Student: The target is a probable chorismate pyruvate-lyase from Methylophaga, possibly just one domain: MKHWTNWLPARKPSLPYDLREWLTDSGSLTKRLQSVSEQAVNVELLHYDWHTALPEESLFLQQPLRRIQLEREVLLCDGDRPEIYARTIIPQSTYQVLPSRFDNLGTKPLGQMLFDEPTLSRSDIQVACLTSQHWLYQLATEWLDIRPDILWARRSCFYLKGNPVLVCEIFLPSEKWSHV

The starting minibinder is: MRRKSRRDIVDEAYEKVDRLRRMALEEFGVDLDEEEAAMLAASIPPGSDSYEEVADALEELLEELEAAA

Structure prediction before any mutation:
């Protein structure tokens, strides 16, 4: 039986040592990933369309359940190797703040678009350990041939003129953080 | 894109919300709305669906809702 993700404050001391800096980095994960990648970081767009989010995501965003939201899923890859699965949920009200920018986002770094907004603010980062019993694990591994025992994830909420955007990153198996 | 697989995963999550909403009404006499049932689902520990833990989580939820009203 699948169940809800148990999100914890990122300050918890139980974080895997090699992932701690990744999970708590308040900057661009794309830039950090590029700094340790052998090849140019490639963004593979998996999904970018309107869809119902998970109930836990809508609750976090304080959005009506079952309401469709703009959903973006990408893989950040070192060449052909998937490293990070990123999932962004954009409520309708948030989309309407910057509709042209969201429409033209494509594979561009979401963080770059968000950080260009002068009123941007961000919630504290939360982290979670995912297993195959979590719906987020299923979403991330749908695109992969492997089924690791656990995956670590982080999430935070960005606010564009007070309107939320949920950003979640799930760290796939990699030698860059292999002690997990 | 794999819209079909994504839809199935989200549908499963909502089936759990609907099941807990029904359980709250049928087992505990509490008529939760959908968002309240999703909040209940979020507060129940993984792998722990005992009657007592659901009852405890439901009681805590009701106290939070009354404090917010």
């Amino acid at each position: 039986m699948k169940h809800w993700t148990n999100w914890l404050p990122a300050r918890k001391p139980s974080l895997p040592y090699d992932l701690r800096e990744w999970l708590t980095d308040s900057g661009s994960l794309t830039k950090r990933l590029q700094s340790v990648s052998e090849q140019a970081v490639n963004v593979e767009l998996l999904h970018y369309d309107w869809h119902t989010a998970l109930p836990e995501e809508s609750l976090f965003l304080q959005q009506p359940l079952r309401r469709i939201q703009l959903e973006r899923e990408v893989l950040l890859c070192d060449g052909d190797r998937p490293e990070i699965y990123a999932r962004t949920i954009i409520p309708q009200s948030t989309y309407q703040v910057l509709p042209s920018r969201f429409d033209n986002l494509g594979t561009k770094p979401l963080g770059q678009m968000l950080f260009d907004e002068p009123t941007l603010s961000r919630s504290d980062i939360q982290v979670a350990c995912l297993t195959s019993q979590h719906w987020l694990y299923q979403l991330a591994t749908e695109w992969l041939d492997i089924r690791p025992d656990i995956l670590w994830a982080r999430r935070s909420c960005f606010y564009l003129k007070g309107n939320p955007v949920l950003v979640c990153e799930i760290f796939l198996p990699s030698e860059k953080w292999s002690h997990v | 894109m794999r819209r079909k697989s994504r839809r199935d995963i989200v549908d499963e999550a909502y089936e759990k919300v609907d099941r807990l909403r029904r359980m709250a009404l049928e087992e505990f006499g509490v008529d939760l709305d959908e968002e309240e049932a999703a909040m209940l689902a979020a507060s129940i520990p993984p792998g722990s669906d005992s009657y007592e833990e659901v009852a405890d989580a439901l009681e805590e939820l009701l106290e939070e809702l009354e404090a917010a009203a």

Where do they meet?

Tutor: The binder's first helix lies along the target's H51 to P55 stretch and against its W135, Q138 and L139. The second helix meets target W4, L59, L65 and R66. All structures and binding effects here are computed, with no experimental measurement involved. Each design is compared with the parent, the best design so far.

Student: Binder I9 rests against target W135, Q138 and L139. What does I9F do?

Tutor: Predicted binding is about the same. Phenylalanine keeps those neighbors and adds a backbone hydrogen bond to W135, so the patch seems to accept either hydrophobic shape. The parent stays.

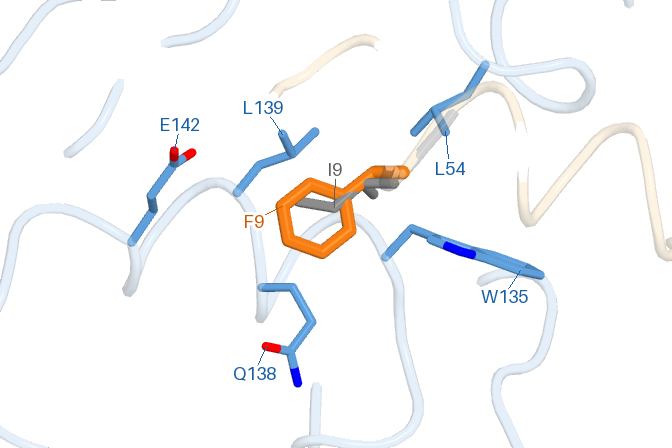
I9F near target W135, Q138 and L139, with the old side chain gray, the new one orange and target residues blue. Here and below, any dashes link polar atoms that lie close in one sampled model; some don't hold up in repeat predictions, and the text doesn't count them.

Student: In the second helix, A38 touches target L59. What about A38R?

Tutor: Predicted binding is far weaker, and the substitution is dropped. There is no reliable pose to read contacts from, but a long, charged side chain may fit badly where a methyl group meets leucine.

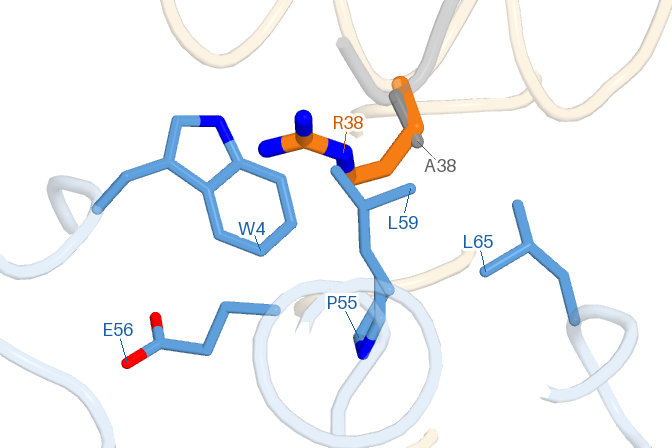
A38R with target W4, L59 and L65.

Student: Next is Y14V+V17L+A42I. Y14 touches target T52, P55, L65 and R66, and hydrogen-bonds to the R66 backbone. V17 meets target W4 and P55, and A42 meets W4.

Tutor: Computed binding goes down, so the parent stands. V14 retains only P55, L17 trades W4 for L65, and I42 still touches W4. Losing tyrosine's reach and hydrogen bond is a plausible cause, though the substitutions cannot be separated.

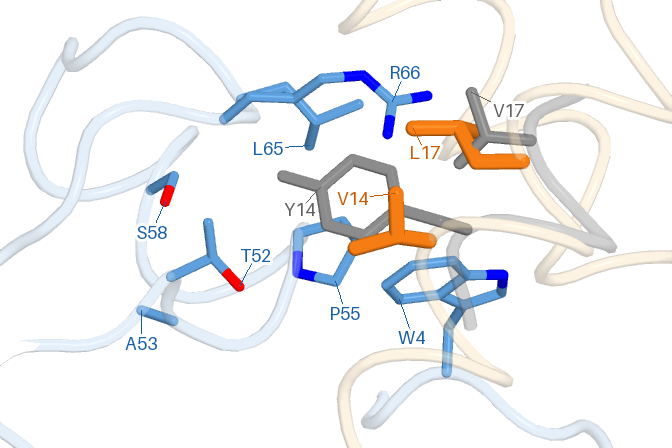
Y14V and V17L near target W4, P55, L65 and R66.

Student: And V17F alone, replacing the valine that meets target W4 and P55?

Tutor: It is expected to hurt, and valine stays. The ring touches target L65 but loses both original partners. Leucine also shifted toward L65, which suggests that larger side chains fit poorly in valine's place.

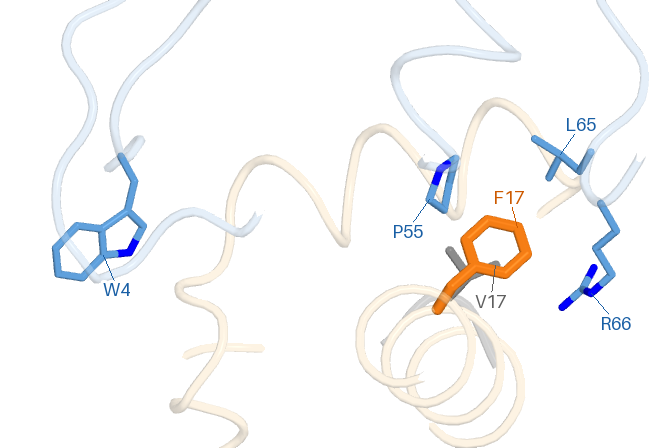
V17F with target W4, P55 and L65.

Student: What if the alanine against target L59 becomes an acid, A38D?

Tutor: This design is predicted to bind more weakly and is set aside. Aspartate hydrogen-bonds to target W4, but the L59 contact goes, as does binder K16's contact with target W135. With both charges faring badly, the position probably suits something small and nonpolar.

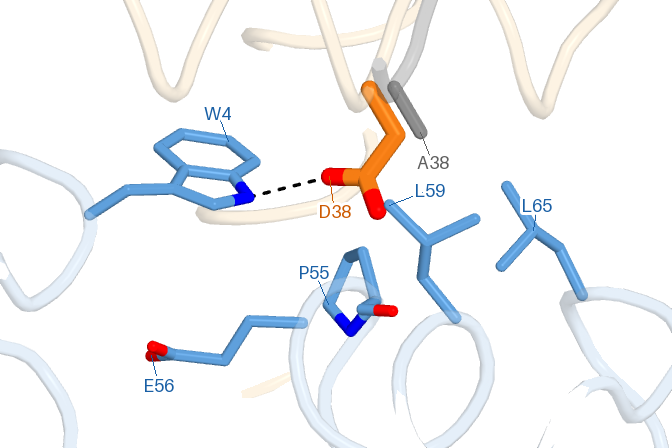
A38D with target W4, P55 and L59.

Student: R2, in the binder's opening loop, has no lasting target contact. What happens with R2W?

Tutor: Computed binding hardly moves, and the parent is unchanged. Tryptophan finds no steady partner either. Binder R3 gains a salt bridge to target D145, with no evident benefit.

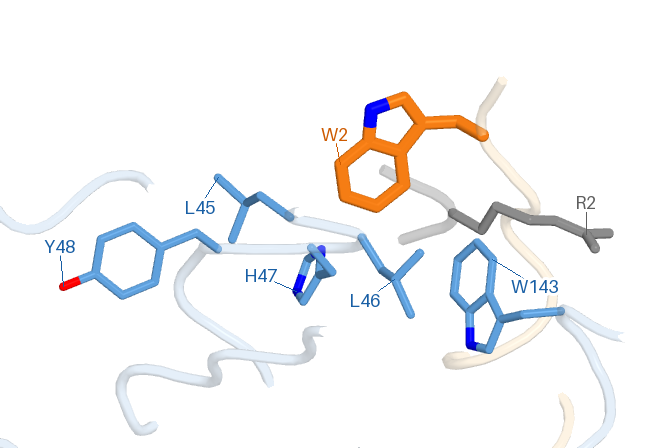
R2W near target L46, H47 and W143, with the old binder laid onto the new pose.

Student: R7, in the first helix, only grazes target H51. How does R7E fare?

Tutor: Predicted binding is stronger, and this becomes the parent. E7 now sits against H51. An acid may suit histidine better than arginine does, and it thins out the binder's cluster of positive charges, though no new salt bridge to the target appears.

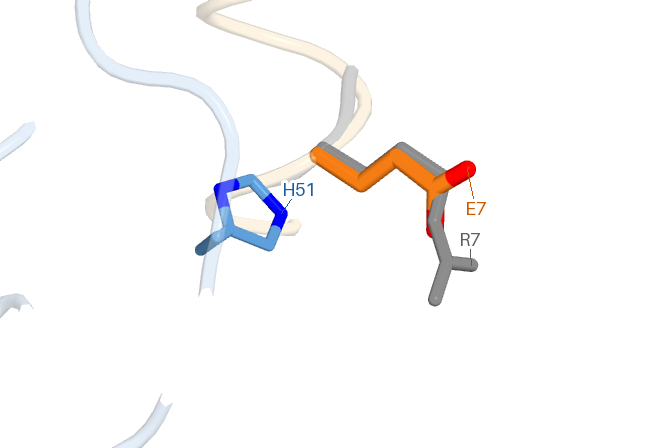
R7E beside target H51.

Student: Now V10A+K16P+A42G. V10 touches target H51, T52 and A53. K16 touches target W4 and W135 and hydrogen-bonds to the target's K2 backbone, while A42 meets W4.

Tutor: Computed binding goes down, and none is kept. A10 retains only T52, P16 just brushes target M1, and G42 scarcely reaches W4. All three remove packing surface, and proline and glycine can destabilize helices, so any could be responsible.

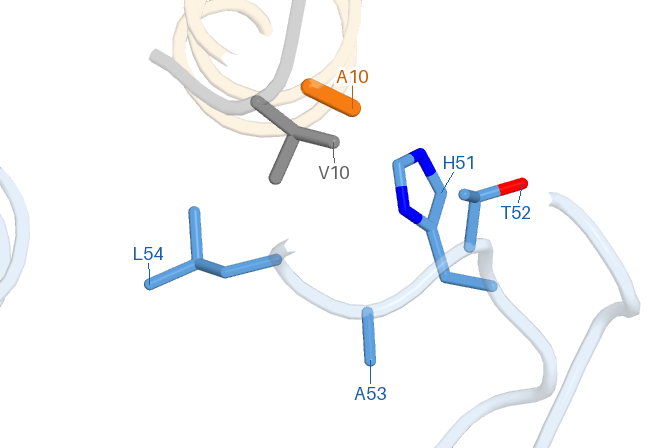
V10A with target H51, T52 and A53.

Student: What about R3A+Y14L+M39I? R3 lies near the like-charged target R147, Y14 spans target T52, P55, L65 and R66, and M39 touches target L59.

Tutor: The combination is expected to hurt, so the parent remains. A3 has no steady contact, and I39 keeps L59. L14 holds P55 and R66 but loses T52, L65 and the backbone hydrogen bond. Suspicion again falls on replacing tyrosine, although that substitution is not isolated.

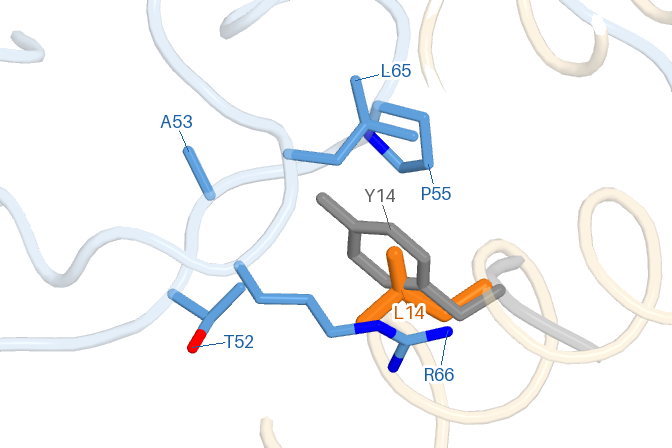
Y14L with target T52, P55, L65 and R66.

Student: E12 forms a salt bridge with target K2. What does reversing the charge with E12R do?

Tutor: The design is predicted to bind more tightly and takes over as parent. R12 lies against target W135 and hydrogen-bonds to Q138, using arginine's ability to both pack and donate hydrogen bonds. The pose also shifts: binder R3 reaches target E73 and W143, while binder K16 leaves target K2 and W4. The gain may reflect that whole rearrangement.

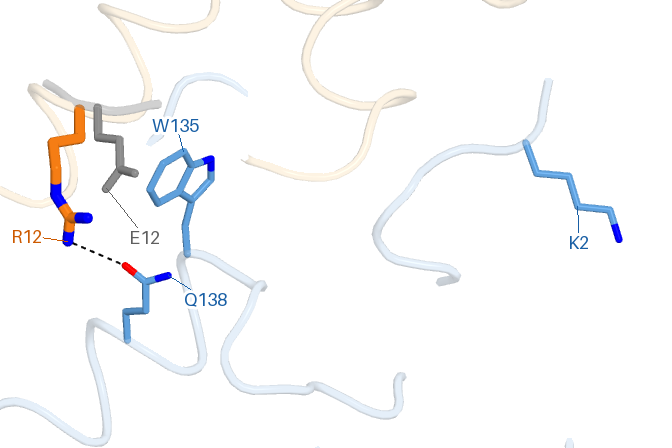
E12R with target K2, W135 and Q138.

Student: I9 now touches target E142 as well as W135, Q138 and L139. And I9H?

Tutor: Predicted binding is much weaker, so isoleucine stays. Histidine keeps the W135, Q138 and L139 contacts and hydrogen-bonds to E142, but the binder loses R12's bond to Q138 and R3's salt bridge to E73. Since phenylalanine was tolerated in an earlier parent, polarity is a likelier problem than ring size.

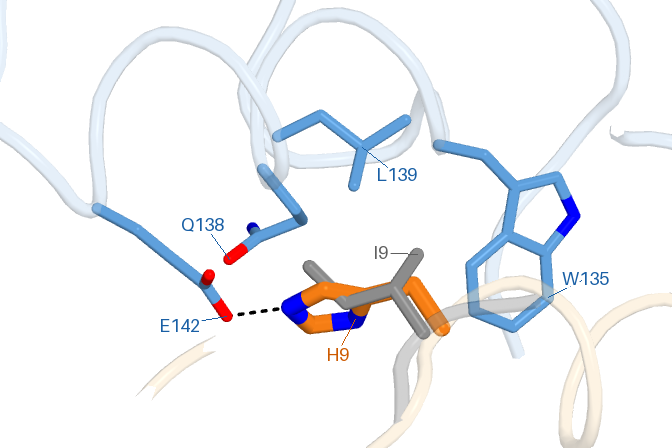
I9H with target W135, Q138, L139 and E142.

Student: Consider A13P+D56R+E60D. A13 nestles against target P55 and W135. In the third helix, D56 has no steady partner, while E60 touches target M1 and hydrogen-bonds to its backbone.

Tutor: Computed binding falls sharply, and the design is discarded. No trustworthy pose emerges. Proline could disrupt the middle of the main contact helix, but the other substitutions may contribute.

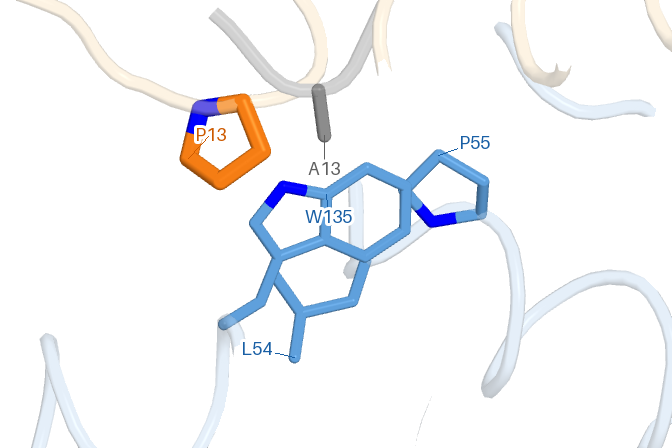
A13P with target L54, P55 and W135.

Student: And R3W+S43I+E60L? R3 forms salt bridges with target E73 and E142, touches W143 and lies near the like-charged R87. S43 skims the target's first residues, and E60 holds target M1.

Tutor: Predicted binding is essentially unchanged, as is the parent. W3 has no lasting contact. I43 touches target W4 and makes a backbone-to-backbone hydrogen bond with it, while L60 meets target H3. Gains may offset losses, or these contacts may matter little.

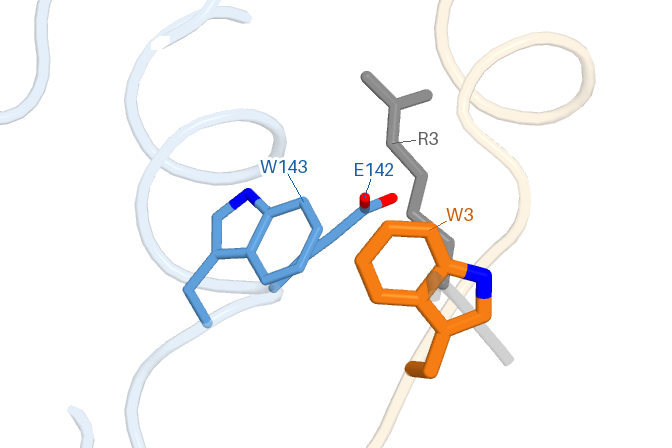
R3W near target E142 and W143, with the old binder laid onto the new pose.

Student: What about K16H+A42L+P46A? K16 touches target W135, A42 shares a backbone hydrogen bond with target W4, and P46, in a loop, touches target W4 and Q133.

Tutor: Computed binding goes up, making this the parent. H16 keeps W135. L42 keeps the backbone bond and adds contacts with target H3, E56 and L59. A46 touches target Q133, H134 and W135 and forms a backbone-to-backbone hydrogen bond with Q133. Leucine may fill spare room, and alanine offers the backbone NH that proline lacks, but no single substitution can take the credit.

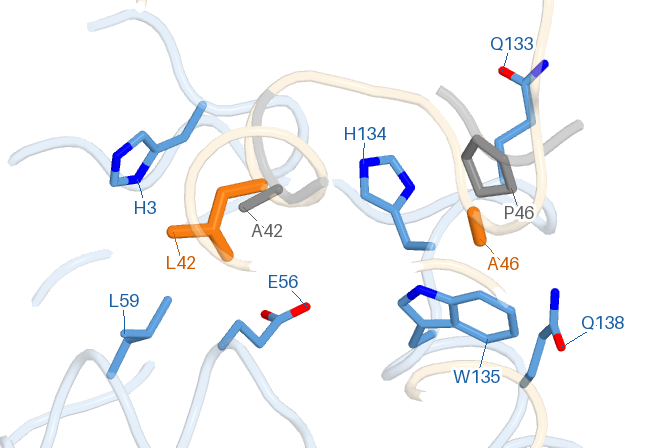
P46A and A42L with target H3, E56, L59, Q133 and W135.

Student: M39 now only brushes target M1 and L59. What does M39I do alone?

Tutor: Computed binding stays about level, so methionine is retained. I39 contacts target M1, W4 and L59, but binder R6 loses target W143 and binder A46 loses target H134, which may cancel any gain.

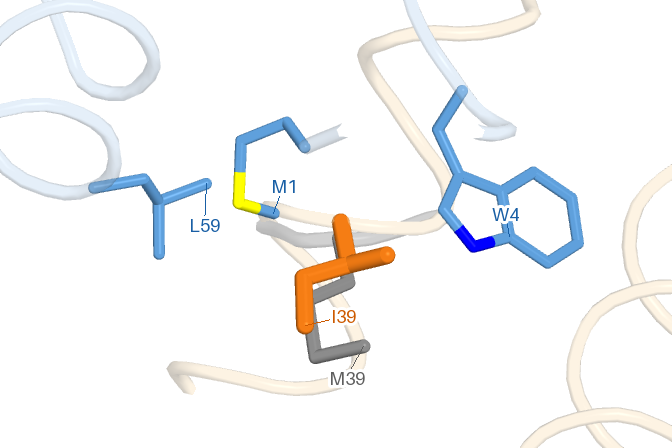
M39I with target M1, W4 and L59.

Student: Which design is best overall?

Tutor: The one carrying R7E+E12R+K16H+A42L+P46A. Its predicted binding is far stronger than the starting design's, and its interface is modelled with confidence.

Its sequence is: MRRKSREDIVDRAYEHVDRLRRMALEEFGVDLDEEEAAMLALSIPAGSDSYEEVADALEELLEELEAAA

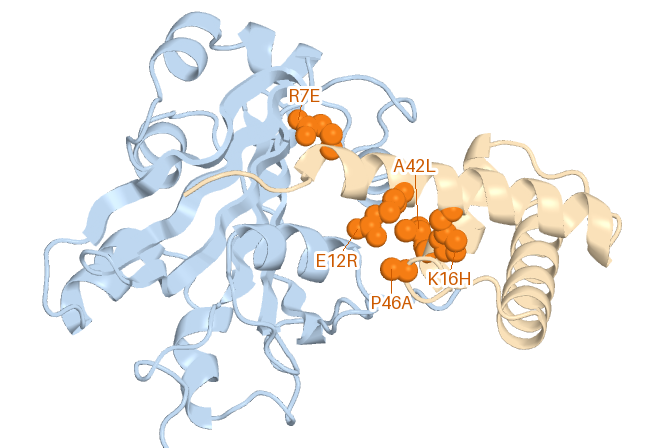
The final complex, with the target pale blue, the binder pale orange and side chains that differ from the start as orange spheres.

Student: So what does this target want from a binder?

Tutor: The predictions favor a first helix with a hydrophobic residue at 9 against target Q138 and L139, and arginine at 12 reaching target W135 and Q138. They favor glutamate at 7 beside target H51, compact valine at 17 on target P55, and small, nonpolar alanine at 38 against target L59.

With less certainty, because these positions changed only in groups, they favor keeping V10, A13 and Y14 along the target's H51 to P55 stretch, with the tyrosine bonding to the target's R66 backbone. Binder H16, L42 and A46 are favored as a set, covering target W135, L59 and the Q133 backbone.

They argue against charge at 38, histidine at 9, a bulky ring at 17 and, probably, proline within the first helix. An added hydrogen bond is not enough when it comes at the cost of existing contacts.